The target is a TPR domain-containing protein from Trichomonas vaginalis.

Target sequence: MLLSDNIELCEKAIQIGFSSSFTSLSSSLQYVLIRLLCKANRLIDALQCIKMLLHKRPQYAEVWFTLGLIYTFGAQYDEALHAFQKSILFKPNLIEAWANIGTIFELKPEKGDAMQLYKKAMDVTKAQVYFRQKLELLESSIESKPVFVELNDTDYFITPGKEQEIEYLKKVPVIPQNLLTLI

Starting binder sequence: RRRRRRRVLRRFQRRYGPPTQRFIIRLYRRLVRRYGEGGADEALDFLFGDDDPEHRRLVDLLLEVISPRRDEARYFEAFLEDAERFIRRRRRR

Folding the sequences together gives this model.
């Protein structure tokens, strides 16, 4: 379950949002509701809302990211890749999107595309910690299972730097493997 | 100037519960610094000015749900970006 705290309050917010026509909300409120729908595992409802918001605001990077996550849950990796790529087109420093694109490429037998992706992520975002660690693992013989991450709603990656980057990375939620392989 | 700021801000403060009030105050302060009180007032009206009781309840509930970390940078930035887009569109006409 993506929302472990105050599930009843979250469900009430979702219910009120639907009874108050989604289109009448500001784009920022629509984004909050979409994120709540995803955290409540209401993915079909989230897709409908995402479609409406992206029609109104096609350059909304965080909404494209959320769409990519929904496709990830369905193992629709081509569609997820496309959505994550849209996300970084509009916000190149969205670390989570680069990370998930890299994970999609790591699912392939050959790691060349993933390595090229991580090198580009370091160049574009200036973030060195996460992507360098991924490159080092891929160059080693150590097998590691790549993970998908959720968007960090509570912080914002603005300034690359070792200490700030590490603190941000500690807060990035990792999607539990059982949600991806068993469901 | 100070009187106008207090009147608009008080209107929205009285409308919403404490988590939403804190969020609005922080947003207003950021917008005043960049766009002046006039711009900030217009943006608050755009984001929160709907007098419909269900809209107000929804805003309170949504911000309460995300407010265990009431200073959430990404949600705050989403509202700030929404406000800034509104202000820029208005000033281009």
């Amino acid at each position: 379950m993506l929302l472990s705290d105050n599930i009843e309050l979250c469900e009430k917010a979702i219910q009120i949002g639907f009874s108050s026509s989604f289109t009448s909300l500001s784009s920022s409120l629509q984004y909050v509701l979409i994120r709540l729908l995803c955290k409540a595992n209401r993915l079909i409802d989230a897709l409908q809302c995402i479609k409406m918001l992206l029609h109104k605001r096609p350059q909304y990077a965080e909404v494209w990211f959320t769409l990519g996550l929904i496709y990830t849950f369905g193992a629709q990796y081509d569609e997820a890749l496309h959505a994550f790529q849209k996300s970084i087109l509009f916000k190149p420093n969205l670390i989570e999107a680069w990370a998930n694109i890299g994970t999609i490429f790591e699912l392939k037998p050959e790691k060349g595309d993933a390595m090229q992706l991580y090198k580009k992520a370091m160049d574009v975002t200036k973030a060195q910690v996460y992507f360098r660690q991924k490159l080092e693992l891929l160059e080693s013989s150590i097998e590691s299972k790549p993970v998908f991450v959720e968007l960090n709603d509570t912080d914002y990656f603005i300034t690359p730097g070792k200490e700030q980057e590490i603190e941000y990375l500690k807060k990035v939620p990792v999607i539990p493997q059982n949600l991806l392989t068993l469901i | 100037r100070r009187r106008r700021r207090r009147r608009v801000l008080r209107r929205f403060q009285r409308r919403y519960g404490p988590p939403t009030q804190r969020f609005i105050i922080r947003l207003y302060r950021r917008l005043v610094r960049r766009y002046g009180e006039g711009g900030a007032d217009e943006a608050l009206d755009f984001l929160f000015g709907d007098d419909d009781p269900e809209h107000r309840r929804l805003v309170d509930l949504l911000l309460e749900v995300i407010s265990p970390r009431r200073d959430e940078a990404r949600y705050f930035e989403a509202f700030l970006e929404d406000a800034e887009r509104f202000i820029r569109r208005r000033r281009r006409r």

All structures and binding outcomes described here are computational predictions, not measurements.

The first design, A73E with A78L in binder helix 5, comes out about level with the starting sequence in the prediction. Ala78 contacts only target Tyr31, whereas the longer leucine also reaches target Tyr60 and Glu62. Position 73 only grazes the target with either side chain. The added contacts bring no net advantage, and the starting sequence remains the parent sequence.

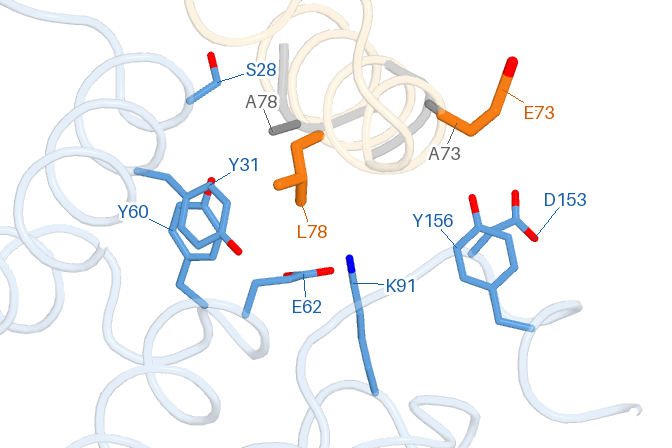
A78L and A73E near target Tyr31, Tyr60, Glu62 and Asp153, with old side chains in gray, new ones in orange and target residues in blue. The close-ups each come from a single predicted structure, whose polar contacts are dashed; the description keeps to bonds found in a majority of the models.

Combining L58N with D82E puts the design far behind in the prediction. In the parent sequence, Leu58 of helix 4 rests against target Ile16, Gly17 and Leu25, while Asp82 of helix 5 hydrogen-bonds to the backbone of target Ser27 and Ser28. The variant cannot be placed reliably on the target. Asparagine may suit the nonpolar patch poorly, and glutamate may be too long for those hydrogen bonds.

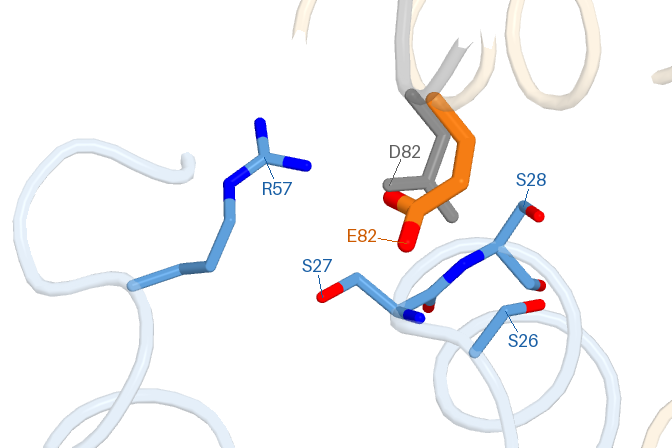
D82E superimposed on the parent pose, beside target Ser26, Ser27, Ser28 and Arg57.

The design carrying R57Y, L58Y and R85E comes out behind. Binder position 57 loses its contact with target Ile16, and Tyr58 keeps Ile16 but trades target Gly17 and Leu25 for Ser21. R85E removes a positive charge from beside target Arg57, yet the glutamate finds no lasting partner. Poorer packing along helix 4 may outweigh any relief of repulsion.

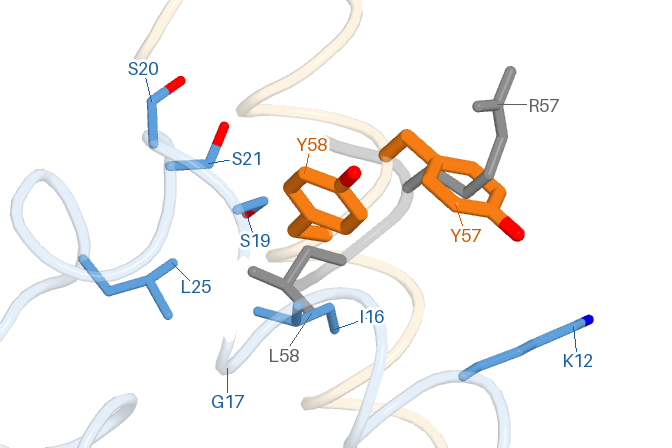
L58Y and R57Y with target Lys12, Ile16, Gly17, Ser21 and Leu25.

With F79A and R90A, the prediction falls far behind the parent sequence. No dependable binding mode emerges. Binder Phe79 lies against target Ser28, Leu29 and Val32, whereas binder Arg90 has no persistent contact, so removal of the aromatic ring is the likelier cause.

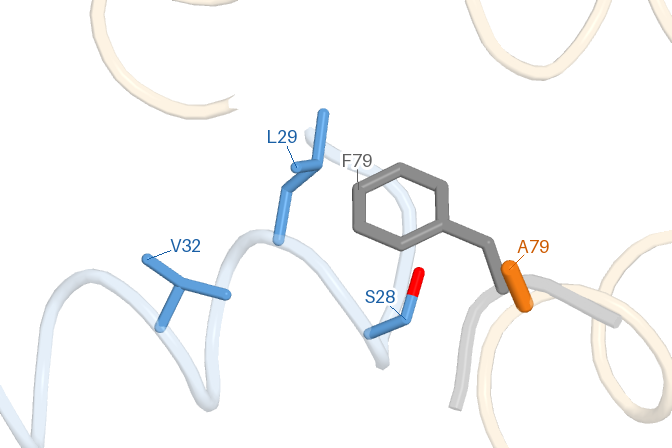
F79A facing target Ser28, Leu29 and Val32.

Mutations L47F, L62I and R74L together come out far behind. Binder Arg74 forms a salt bridge with target Glu96, hydrogen-bonds to the Asn152 backbone and contacts Leu151 and Tyr156; leucine retains only Leu151. Binder Ile62 adds target Leu29 to the existing Val32 contact, and position 47 stays peripheral. The losses at 74 may contribute, but binder Glu81 also loses its salt bridge to target Lys91, and no mutation is isolated.

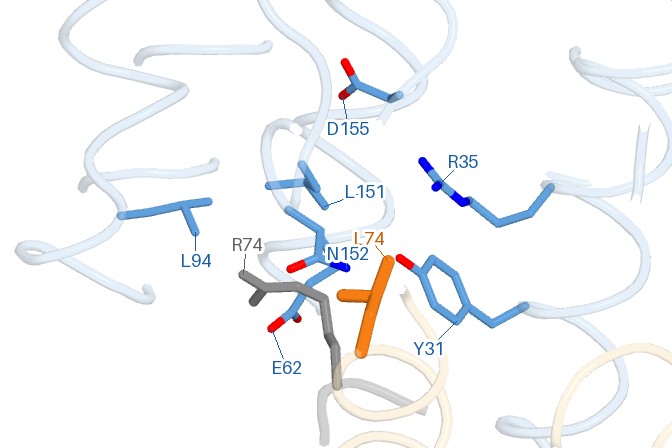
R74L among target Tyr31, Arg35, Leu151 and Asn152.

A design with L61Q, A78G and F79L also lands far behind. Binder Gln61 gives up target Leu9 and Ala13, Gly78 loses target Tyr31, and Leu79 only brushes target Leu29. The binder shifts on the target, plausibly because both helices lose hydrophobic surface at once. Glycine may also destabilize helix 5.

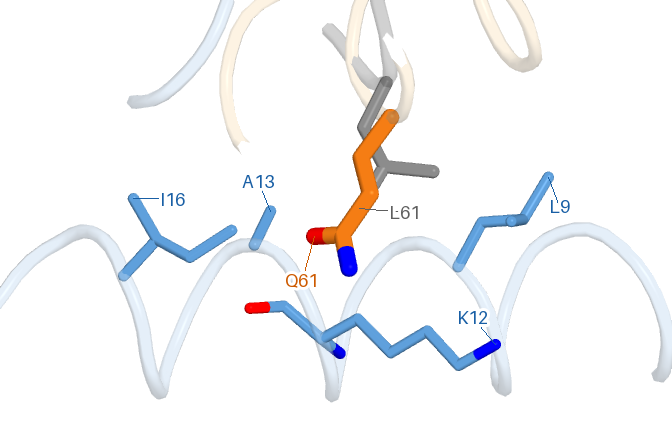
L61Q beside target Leu9, Lys12, Ala13 and Ile16.

Pairing E54R with F79R leaves the design far behind in the prediction. Its position on the target is uncertain, so new contacts cannot be assigned. Binder Glu54 sits at the interface edge, whereas F79R puts a charge where the ring meets target Leu29 and Val32, probably the more costly change.

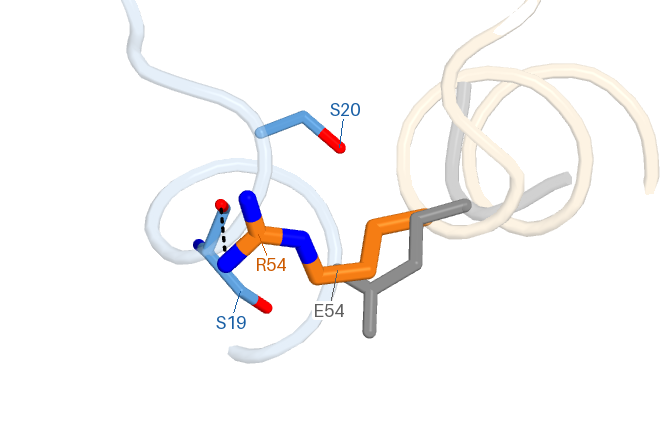
E54R near target Ser19 and Ser20.

L62F with A78V comes out roughly even with the parent sequence and is not retained. Binder Phe62 extends from target Val32 to Leu33 and Leu36, and Val78 adds target Ser28 and Glu62 to Tyr31. Binder Arg57 meanwhile loses target Ile16. Both sites appear to accept these larger nonpolar residues without a net predicted gain.

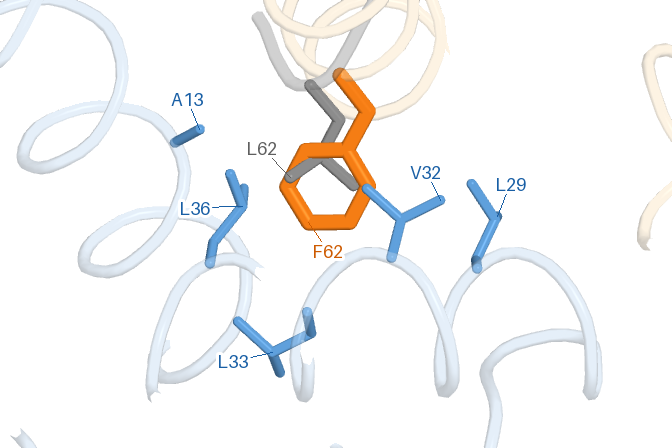
L62F with target Ala13, Leu29, Val32, Leu33 and Leu36.

The combination of E72R and A78L comes out ahead in the prediction and becomes the parent sequence. Binder Leu78 again spans target Tyr31, Tyr60 and Glu62, and binder His55 gains a hydrogen bond to target Ser24. Arg72 makes no lasting contact with the target. The same leucine contacts and hydrogen bond appear in the A73E design with no advantage, so they do not by themselves explain the gain. The difference in charge at the start of helix 5 may matter.

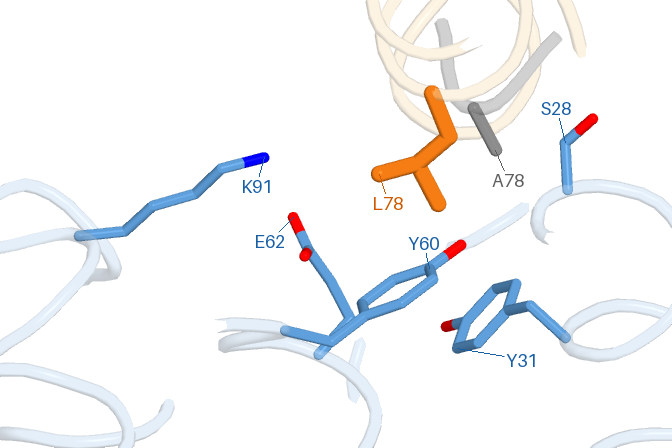
A78L among target Ser28, Tyr31, Tyr60, Glu62 and Lys91.

Introducing L78W and F79T puts the design far behind the new parent sequence. Binder Trp78 keeps target Tyr31, exchanges Tyr60 for Leu151 and hydrogen-bonds to Glu62. The small, polar Thr79 loses target Leu29 and Val32 and only skims Ser28. This fits a need for phenylalanine at 79, although a cost from tryptophan cannot be excluded.

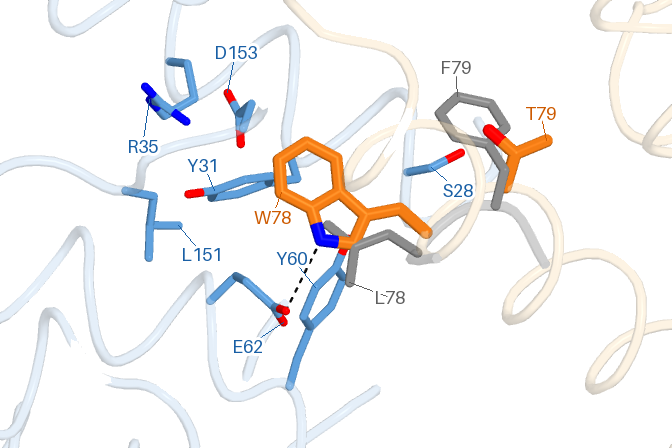
L78W and F79T with target Ser28, Tyr31, Tyr60, Glu62 and Leu151.

R74K together with L78F comes out far behind as well. Although binder Lys74 preserves the charge, it loses the salt bridge to target Glu96 and the packing against Leu151 and Asp153. Binder Phe78 keeps the leucine's partners and adds target Ser28. The contacts point to position 74, but a bulky ring at 78 may also fit less well than they suggest.

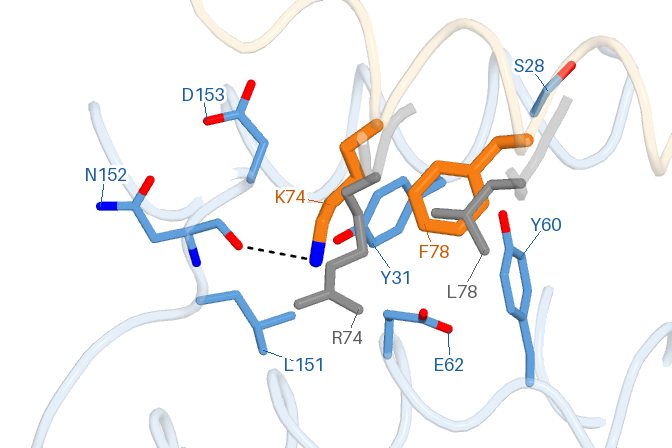
L78F and R74K near target Tyr31, Tyr60, Glu62, Leu151 and Asn152.

The prediction places the design with L62V and E81L far behind. In the current parent sequence, Leu62 touches target Leu25, Leu29, Val32 and Leu33, of which the shorter valine reaches only Leu29 and Val32. E81L removes the salt bridge to target Lys91, and binder His55 disengages from target Ser24 and Leu25. Reduced packing, the lost charge pair or both could be responsible.

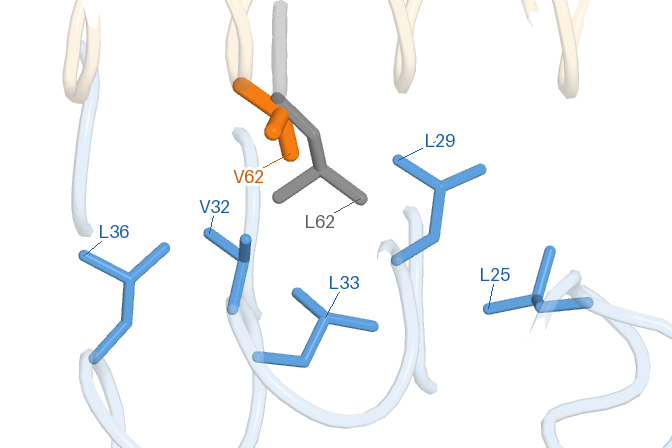
L62V facing target Leu25, Leu29, Val32, Leu33 and Leu36.

With L61I and F79Y, the design comes out far behind the parent sequence. Binder Ile61 holds target Leu9 and Ala13 but loses Lys12, while Tyr79 holds target Ser28 and Leu29 but loses Val32. These are modest changes for so large a setback. A hydroxyl may be unwelcome on this nonpolar surface, or the β-branched isoleucine may sit poorly in helix 4.

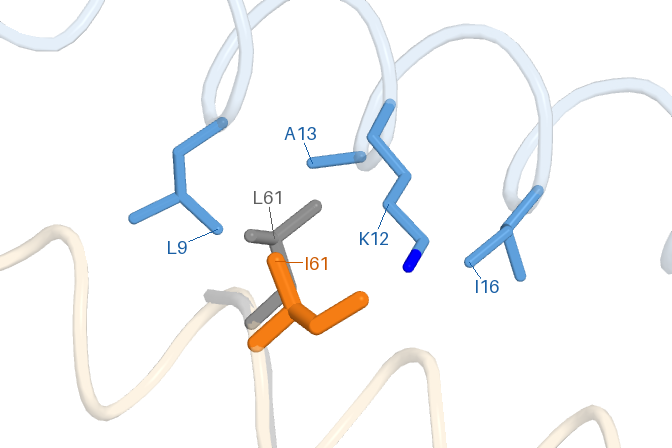
L61I beside target Leu9, Lys12, Ala13 and Ile16.

The mutations D71K, L78K and D82N leave the design far behind in the prediction. No well-defined complex results. L78K places a charge where leucine meets target Tyr31 and Tyr60, and D82N neutralizes the carboxylate that binds the backbone of target Ser27 and Ser28. Either could be harmful, as could the charge reversal at binder loop residue 71, which lies near target Asp153.

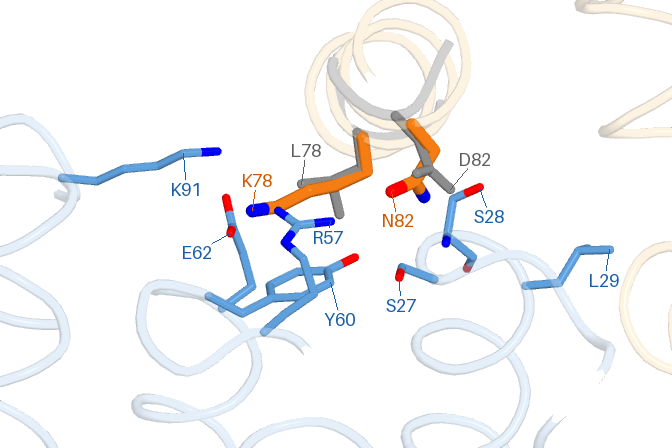
D82N and L78K superimposed on the parent pose, with target Ser27, Ser28, Arg57, Tyr60 and Glu62.

A design bearing R1S, R3A and E54R comes out about level, so the parent sequence is unchanged. Binder positions 1 and 3 make no stable contact before or after. Arg54 now lies against target Ile16 and hydrogen-bonds to its backbone and to Ser20, without evident benefit. Its tolerance here supports F79R as the cause of the earlier E54R design's setback.

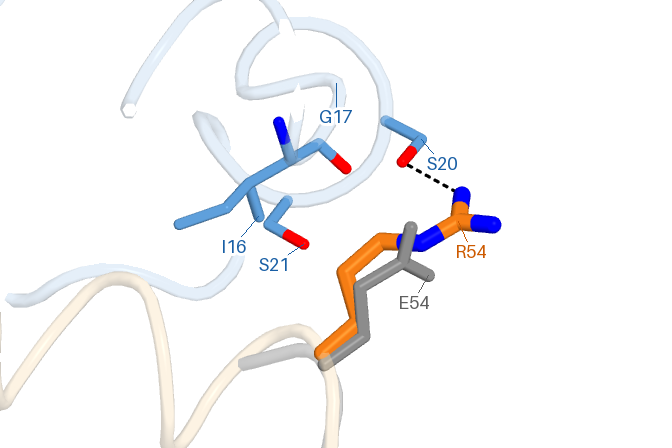
E54R with target Ile16, Gly17, Ser20 and Ser21.

Together, P68R, R69S and R74M come out ahead in the prediction, and all three are kept. Binder Met74 gives up the salt bridge to target Glu96 but lies along Arg35, Leu151 and Asn152, and binder Asp71 gains a salt bridge to target Arg35. The Glu96 pairing is therefore dispensable in this setting. A long, uncharged, unbranched side chain may suit the space beside Arg35 better than leucine or lysine does. Positions 68 and 69 do not engage the target, but they could contribute by reshaping the turn between helices 4 and 5.

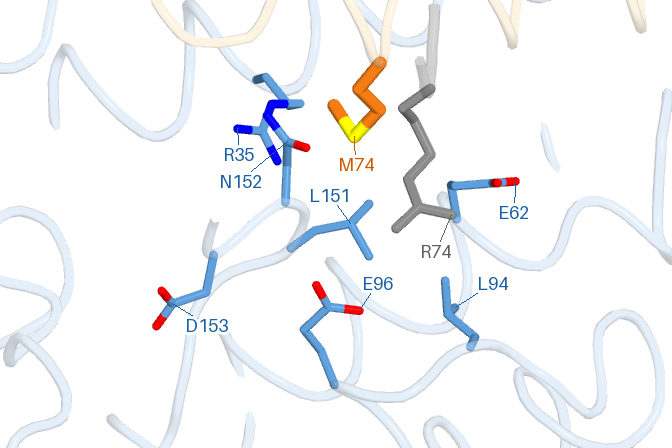
R74M among target Arg35, Glu96, Leu151, Asn152 and Asp153.

This design is the best overall. It carries P68R, R69S, E72R, R74M and A78L, and comes out far ahead of the starting sequence in the prediction.

Final binder sequence: RRRRRRRVLRRFQRRYGPPTQRFIIRLYRRLVRRYGEGGADEALDFLFGDDDPEHRRLVDLLLEVISRSRDRAMYFELFLEDAERFIRRRRRR

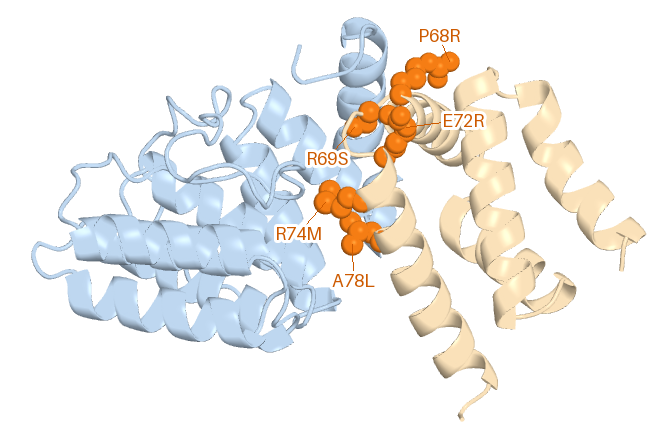
The final complex, with the target in pale blue, the binder in pale orange and side chains that differ from the start as orange spheres.

The predictions favor a binder that lays nonpolar side chains from helices 4 and 5 across the target's N-terminal helices. Binder Leu58, Leu61, Leu62 and Val65 cover the surface formed by target Leu9, Ala13, Ile16, Leu25, Leu29 and Leu36, while Phe79 sits against target Ser28 and Leu29. Every design that replaces Phe79, even with leucine or tyrosine, falls far behind, although each also carries other mutations. At position 78, a medium-sized aliphatic residue against target Tyr31 is favored; glycine, lysine and aromatic residues appear there only in designs that fall far behind. Position 74 appears to need a long side chain that stays against target Leu151 and its neighbors, such as methionine or arginine.

Around this core, the favored design keeps polar anchors: binder Asp82 at the backbone of target Ser27 and Ser28, Glu81 with target Lys91, Asp71 with target Arg35 and Lys39, and His55 with target Ser24. The predictions argue against shrinking the core residues, making them polar or altering the acidic anchors. They also show that extra contacts, such as those of binder Phe62 or Arg54, do not necessarily improve predicted binding.